# Exploring a minibinder against a thioesterase-like protein

The target was a fluoroacetyl-CoA-specific thioesterase-like domain-containing protein from Bacillota. The sequence used may represent just one domain.

Target sequence: MATATMLDVGQFVTPGMSEIVQKTVEKKHTGYSYGGGAMEDLLATPAYVDLMMRAAIQTVDPKLPKGYITVGRSMEFTHEAPTGTGMSVSIQAKVTEVKGNRIMFEIIASDELGEIGNGRHERVVVFRDEWAKKVQERLKPVQRIDIK

The starting design was an 83-residue minibinder: SFHLDMLFILHRFFRIAGVAVEKRIGGGRLTITYEDEEGREREIDADIGAPDFLDDLERKLIEHFPDYREYAERVIEEIRRRA

Folding the sequences together gives this model.
Amino acid sequence: MATATMLDVGQFVTPGMSEIVQKTVEKKHTGYSYGGGAMEDLLATPAYVDLMMRAAIQTVDPKLPKGYITVGRSMEFTHEAPTGTGMSVSIQAKVTEVKGNRIMFEIIASDELGEIGNGRHERVVVFRDEWAKKVQERLKPVQRIDIK
Amino acid sequence: SFHLDMLFILHRFFRIAGVAVEKRIGGGRLTITYEDEEGREREIDADIGAPDFLDDLERKLIEHFPDYREYAERVIEEIRRRA
Repeated sequence: MATATMLDVGQFVTPGMSEIVQKTVEKKHTGYSYGGGAMEDLLATPAYVDLMMRAAIQTVDPKLPKGYITVGRSMEFTHEAPTGTGMSVSIQAKVTEVKGNRIMFEIIASDELGEIGNGRHERVVVFRDEWAKKVQERLKPVQRIDIK
Repeated sequence: SFHLDMLFILHRFFRIAGVAVEKRIGGGRLTITYEDEEGREREIDADIGAPDFLDDLERKLIEHFPDYREYAERVIEEIRRRA
């Protein structure tokens, strides 16, 4: 927390930064793997959202100083068209705002037939070592139980 | 956009080659990753800003997928026409 708030994130990440990630839709990305009403040969929404988040990470995490990463805070999205196995999905993640240690993204998703949805995503820059300490503090009561 | 058009044109090549891929465009570079038949991760990486970008990409596609030379030439030619 304190280490991340001491980093000037705006020196490394600026509005307008973007990447495109395109992925072949494979069986493991479909309702075959995810179930829950998703069709076996169509891109499942959890996999679609995962790709959105991966695109945002790729846009910013490589630009951060050593020891810093981003963690997801919120995701808002639409998934408006089906995409089949063997097709590809392109995700463009674009930084729209940097506010302290928070980075906001707009995300547009397309397949060969056009736009299939969009998203708004927020990530938080953290220093890995300090984040690990916060995680340890939160999990400590459960770890004591698991030792039995 | 040209980048998006290029990625979908390239996807046709990989569909014909029968290879699932991930492609990334960022920092002026195109990176393509895939698993070969032995499960090893392979990578093609090219500088989009280089004057020989498309020739370099074509050469790398053919090096990685020599059985698909003619398809690589066709998709690169199509991208070139849109550039």

The site centred on a target strand running from E19 to T24, followed by E26 in a loop. Nearby lay the target's G86, M87, S88, S90, S110, D111 and E112, along with the helical residues R54 and Q58.

The binder's first strand paired with that target strand, with binder V21, K23 and I25 making backbone hydrogen bonds to target T24, Q22 and I20, respectively. Its first helix rested alongside, presenting L7, F8, H11 and R15.

All structures and binding effects described here came from computer prediction, not from experiments. Each design was built on the best one so far, called the template, and compared with it. Substitutions always refer to the binder.

## L7→Y and G26→K

With L7→Y in the helix and G26→K in the strand, predicted binding was much weaker. L7 had rested against target I20 and Q22, while G26 had only grazed target E19. The new complex could not be modelled with confidence, so its contacts offered no explanation. Both substitutions added bulk, and either may have crowded the interface. The starting design remained the template.

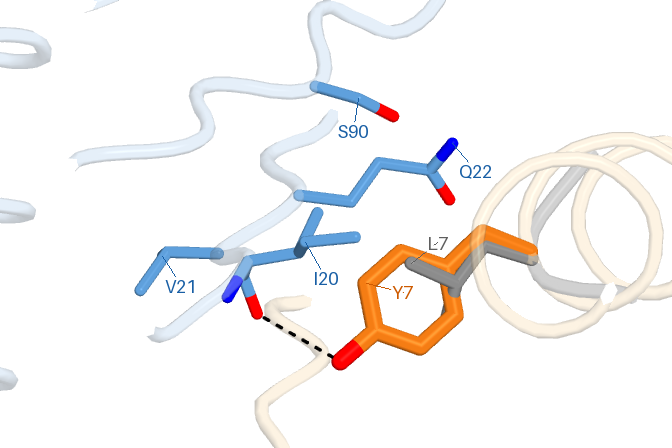
L7→Y near target I20, V21, Q22 and S90, with the old side chain in gray, the new one in orange and target residues in blue. Throughout, dashed lines are the polar contacts of just the one model drawn; the description keeps to bonds found in a majority of the models.

## R15→K and K23→Q

The design combining R15→K in the helix with K23→Q in the strand was expected to be a stronger binder, and it became the template. Binder Q23 kept both the backbone pairing and the additional hydrogen bond to target Q22, while K15 made less contact with target G86 than arginine had. Binder H11 exchanged its hydrogen bond to the target's G86 backbone for one to T24. The L7 backbone gained a bond to target Q22, although F8 stopped packing there. The gain could not be assigned to either substitution.

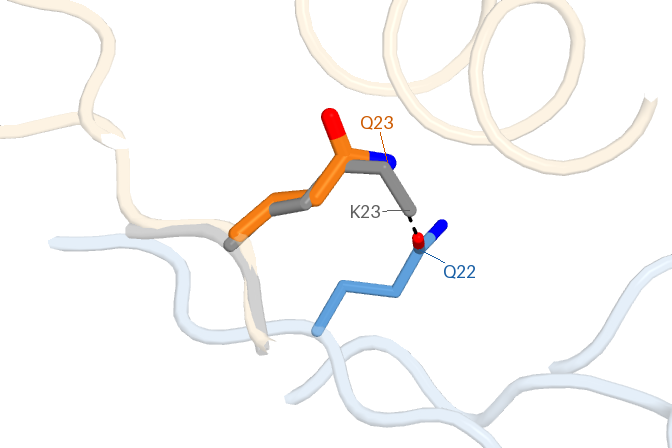
K23→Q beside target Q22.

## E22→N and R24→K

The strand substitutions E22→N and R24→K had a negative predicted effect, and neither was kept. In the template, binder E22 formed a salt bridge with target K23, and binder R24 formed another with target E19. N22 made only an uncharged side chain's hydrogen bond and packing contact with target K23, while K24 bonded to target Q58 and left E19. Losing these charge pairs plausibly outweighed the new hydrogen bonds.

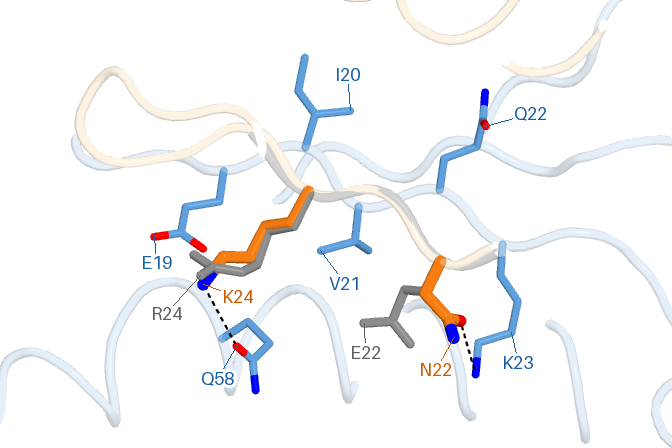
R24→K and E22→N opposite target E19, V21, K23 and Q58.

## L4→F and H11→F

Placing L4→F and H11→F in the helix gave a design that was far inferior by the score. L4 had only brushed the target, whereas F4 lay against its I20, S90 and Q92. F11 packed against target T24, M87, S88 and E112 but could not reproduce histidine's hydrogen bond to T24. The extra packing may have been poor compensation for putting nonpolar rings on a largely polar surface. The template stood.

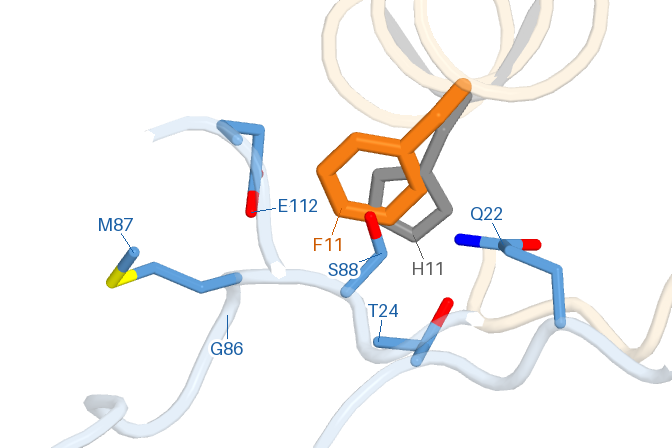
H11→F among target T24, G86, M87, S88 and E112.

## Q23→F and R24→H

Predicted binding was stronger with Q23→F and R24→H in the strand, and both were carried forward. F23 preserved the backbone pairing and packed against target Q22 in place of glutamine's additional hydrogen bond. H24 replaced the salt bridge to target E19 with a hydrogen bond and packing, staying against Q58 but leaving V21. In the helix, F8 regained target Q22 and L7 lost target I20.

An aromatic face can lie well against a glutamine side chain, and histidine combines a compact ring with hydrogen bonding. Either feature could have contributed.

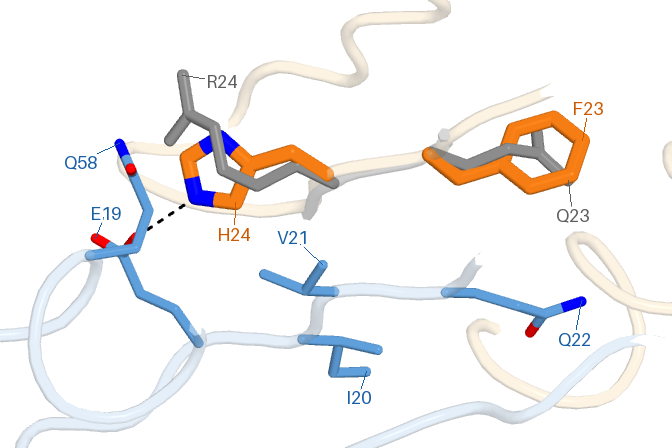
R24→H and Q23→F facing target E19, V21, Q22 and Q58.

## F23→M and H24→R

The design with F23→M and H24→R was expected to be a weaker binder and was set aside. M23 still paired with target Q22 and packed against it. The restored arginine touched target V21 and Q58 but did not engage E19 as histidine had. The loss could have reflected that missing interaction, methionine's greater flexibility, or both.

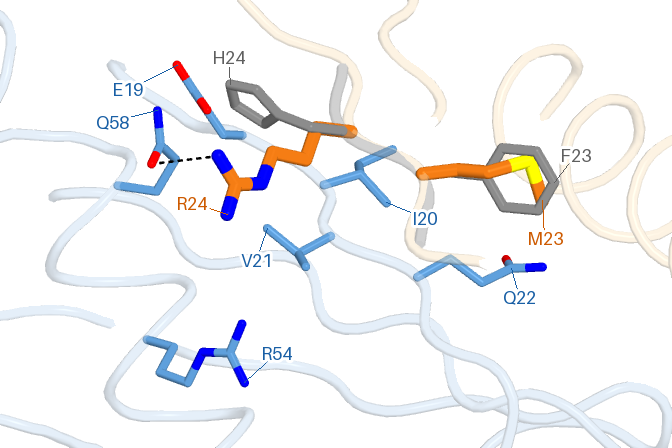
H24→R and F23→M near target E19, V21, Q22 and Q58.

## L4→Q and A20→P

L4→Q in the helix and A20→P in the loop before the strand left predicted binding about the same. Position 4 traded packing on target I20 for a hydrogen bond to target S90. Proline touched target T24 and E26, just as alanine had. The pair appeared to be tolerated, but without a gain the template did not change.

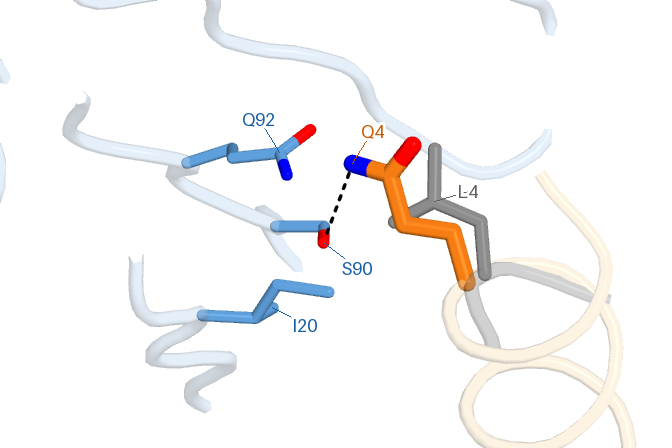
L4→Q near target I20, S90 and Q92.

## L7→V and K15→V

For the helix substitutions L7→V and K15→V, the predicted effect was strongly negative. V7 still packed against target Q22 and added a backbone hydrogen bond to it, while V15, like lysine, only skimmed target G86. These contacts did not explain the decline. Valine branches close to the backbone and favors helices less than leucine or lysine, so the helix itself may have suffered. Both were discarded.

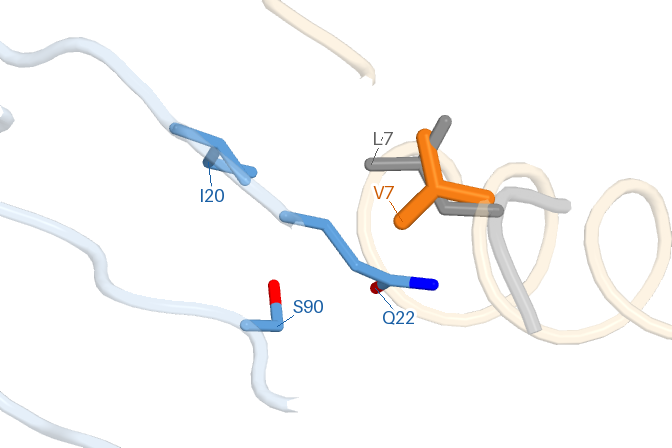
L7→V beside target I20, Q22 and S90.

## F8→K and H24→T

Predicted binding became much weaker with F8→K in the helix and H24→T in the strand. F8 had spread across target Q22, S90, D111 and E112, but lysine made only glancing contact with Q22 and D111. T24 in the binder still touched target E19, without the hydrogen bond or the contact with Q58. Binder K15 gained a salt bridge to target E112, which apparently could not make up for the loss of the rings. The template was retained.

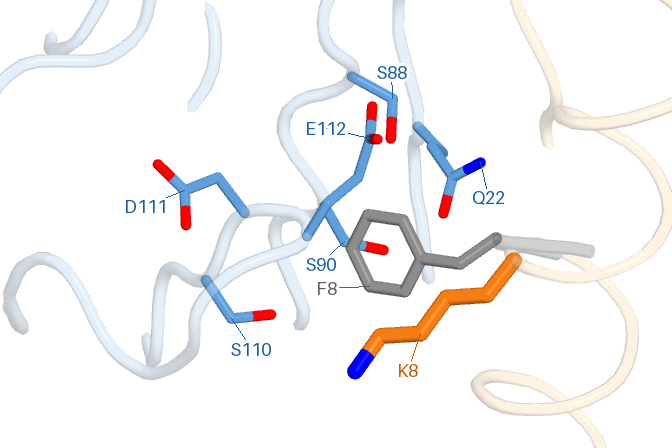
F8→K near target Q22, S90, D111 and E112.

## E22→Q and F23→W

The design carrying E22→Q and F23→W in the strand was far inferior by the score and was dropped. In this template, binder E22 formed salt bridges with target K23 and R54, and F23 lay against target Q22. No reliable arrangement emerged for the new complex. Glutamine removed the negative charge and tryptophan enlarged the ring, but any structural explanation remained speculative.

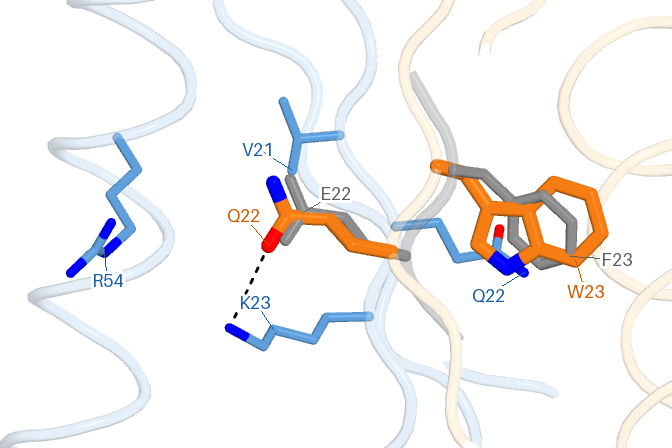
F23→W and E22→Q near target V21, Q22, K23 and R54.

## L4→K and A20→I

L4→K in the helix and A20→I in the loop produced what was expected to be a much weaker binder. K4 gave up target I20 for a hydrogen bond to target S110, and I20 in the binder retained alanine's contacts with target T24 and E26. Since glutamine and proline had been tolerated here, leaving target I20 was probably not the whole explanation. The added charge or the branched loop residue may have fitted poorly. Neither was adopted.

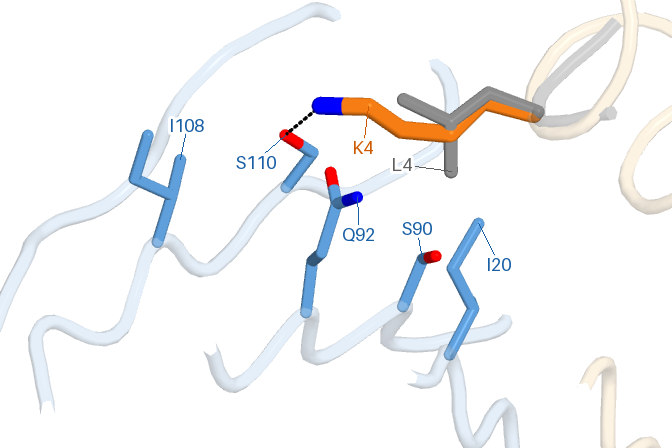
L4→K among target I20, S90, Q92 and S110.

## L7→Y and F23→Y

Combining L7→Y in the helix with F23→Y in the strand had a large negative predicted effect. Y7 made a backbone hydrogen bond to target Q22 but lost leucine's packing, while Y23 kept phenylalanine's contacts. Binder H24 let go of target E19, and H11 moved its hydrogen bond from target T24 to the G86 backbone. The added bulk may therefore have shifted the wider interface. The template stayed in place.

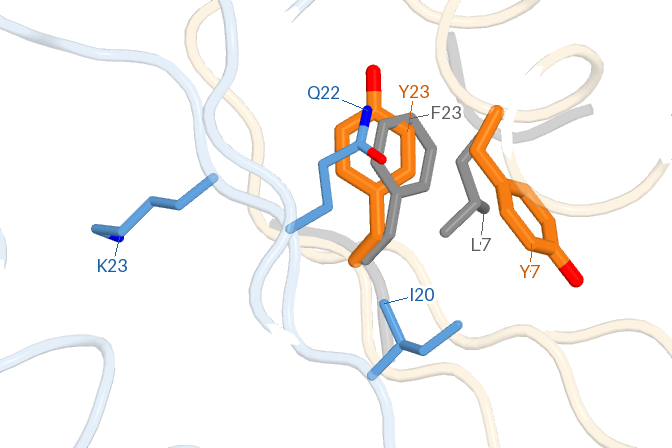
F23→Y and L7→Y near target I20, Q22 and K23.

## L4→A and H24→F

With L4→A in the helix and H24→F in the strand, predicted binding was far weaker, and the pair was rejected. Alanine made only faint contact with target I20, where leucine had packed. F24 lay against target E19, V21 and Q58 but could not hydrogen-bond to E19. This suggested that a ring alone was insufficient beside the acidic residue, although the shortened helix side chain could also have been responsible.

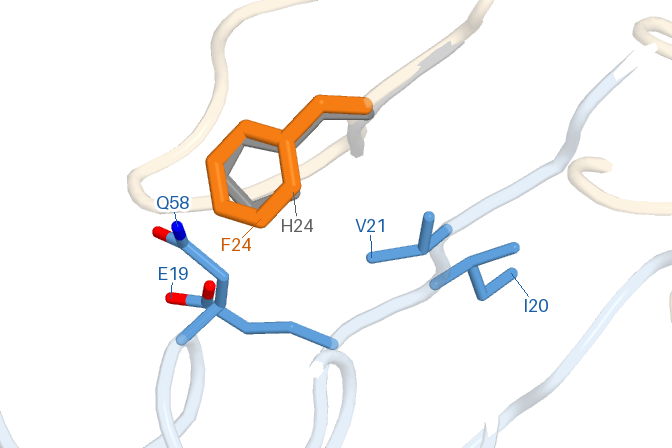
H24→F opposite target E19, V21 and Q58.

## L4→F and F23→Y

The pairing of L4→F in the helix with F23→Y in the strand was markedly inferior by the score and was not kept. F4 added target S90 to the existing I20 contact, and Y23 maintained its pairing and packing with target Q22. Binder H11 again switched from target T24 to the G86 backbone. That switch accompanied both tyrosine-23 designs, but each substitution here had only been seen alongside another, leaving the cause open.

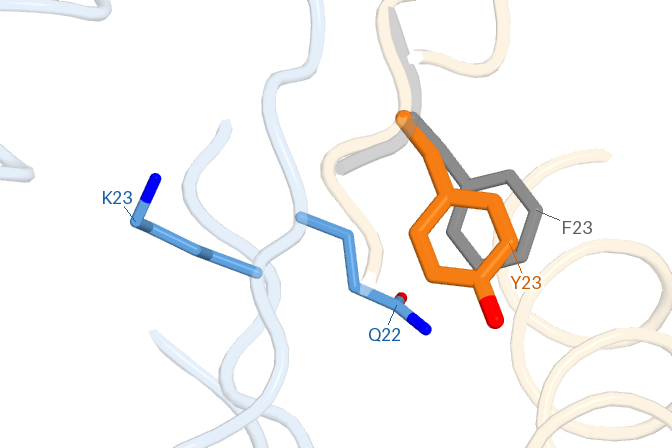
F23→Y beside target Q22 and K23.

## E22→M and F23→A

The strand substitutions E22→M and F23→A gave much weaker predicted binding. M22 packed against target V21 and K23 but could not form glutamate's salt bridges to K23 and R54. A23 kept the backbone pairing with target Q22 without covering its side chain, and binder F8 also lost contact with that residue. Backbone pairing seemed to need support from the side chains. The template was unchanged.

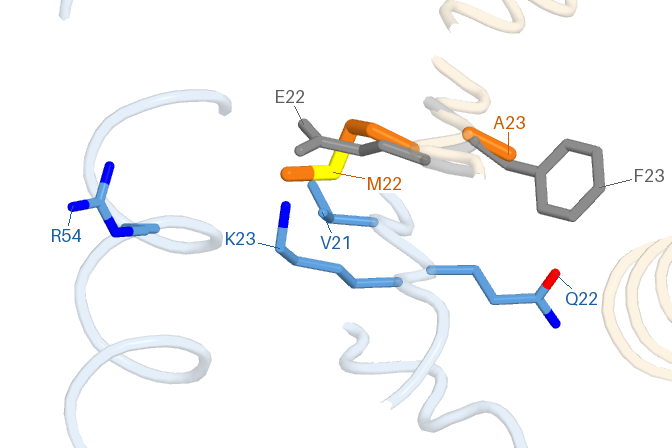
E22→M and F23→A facing target V21, Q22, K23 and R54.

## G18→A and F23→K

A design with G18→A in the loop and F23→K in the strand was expected to bind far more weakly and was not carried forward. Position 18 had no persistent target contact with either residue. Binder K23 hydrogen-bonded to target Q22 instead of packing on it, and H11 shifted from target T24 to the G86 backbone, recreating features of the starting design. Losing the aromatic ring was a plausible cause, though alanine might also have strained a loop suited to glycine.

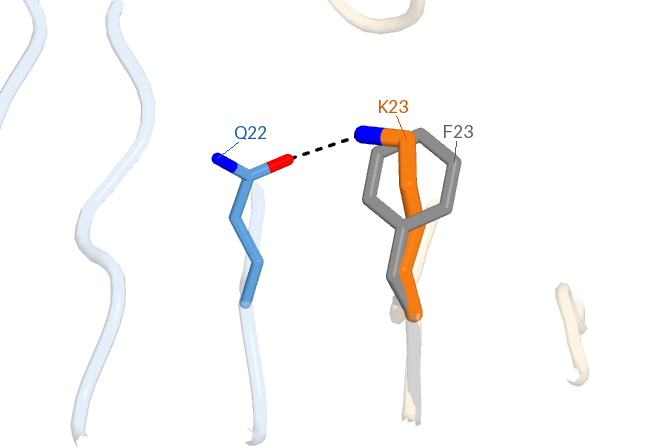
F23→K next to target Q22.

## F8→W and F23→L

The predicted effect of F8→W in the helix and F23→L in the strand was strongly negative, so the template held. W8 kept phenylalanine's contacts and added target S88, while L23 still paired with and packed against target Q22. Binder H11, however, lost its hydrogen bond to target T24 and its packing on M87, turning to S88 and E112. The larger ring may have displaced this neighbor, or leucine may have covered Q22 less effectively.

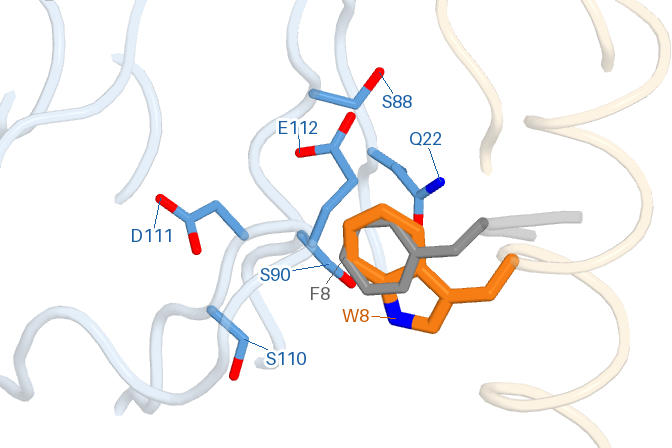
F8→W among target Q22, S88, S90, D111 and E112.

## The resulting design

The best design overall came from the Q23→F and R24→H step, and it differed from the start by R15→K, K23→F and R24→H. Its interface was modelled with confidence, and its predicted binding was much stronger than that of the starting design.

Final sequence: SFHLDMLFILHRFFKIAGVAVEFHIGGGRLTITYEDEEGREREIDADIGAPDFLDDLERKLIEHFPDYREYAERVIEEIRRRA

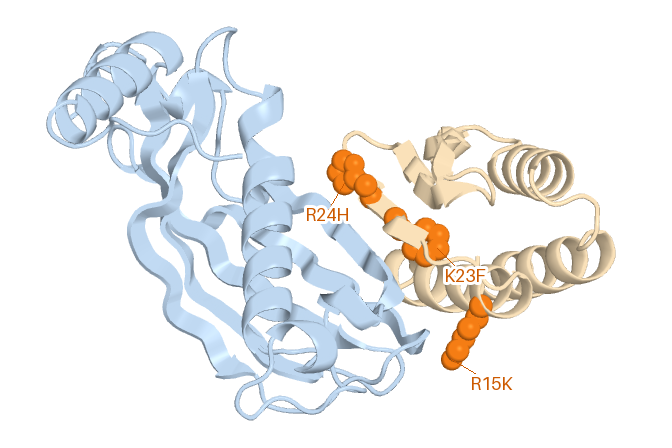
The whole final complex, with the target in pale blue, the binder in pale orange and the side chains that differ from the start as orange spheres.

## What this target wants from a binder

The predictions favored a strand whose positions 21, 23 and 25 paired through the backbone with target T24, Q22 and I20. Along it, they favored an acidic residue at 22 for target K23 and R54, phenylalanine at 23 against target Q22, and histidine at 24 to hydrogen-bond with target E19 and pack against Q58.

In the helix, the preferred set was leucine at 7 against target Q22, phenylalanine at 8 across target Q22, S90, D111 and E112, and histidine at 11 bonding to target T24. Leucine at 4 with alanine at 20 did about as well as glutamine with proline.

The predictions argued against removing the charge at 22, placing larger aromatics at 4, 7, 8 or 23, putting valines in the helix, or swapping either histidine for phenylalanine. Additional contacts alone did not signal stronger predicted binding. Because every design changed two positions, these preferences remain inferences from pairs.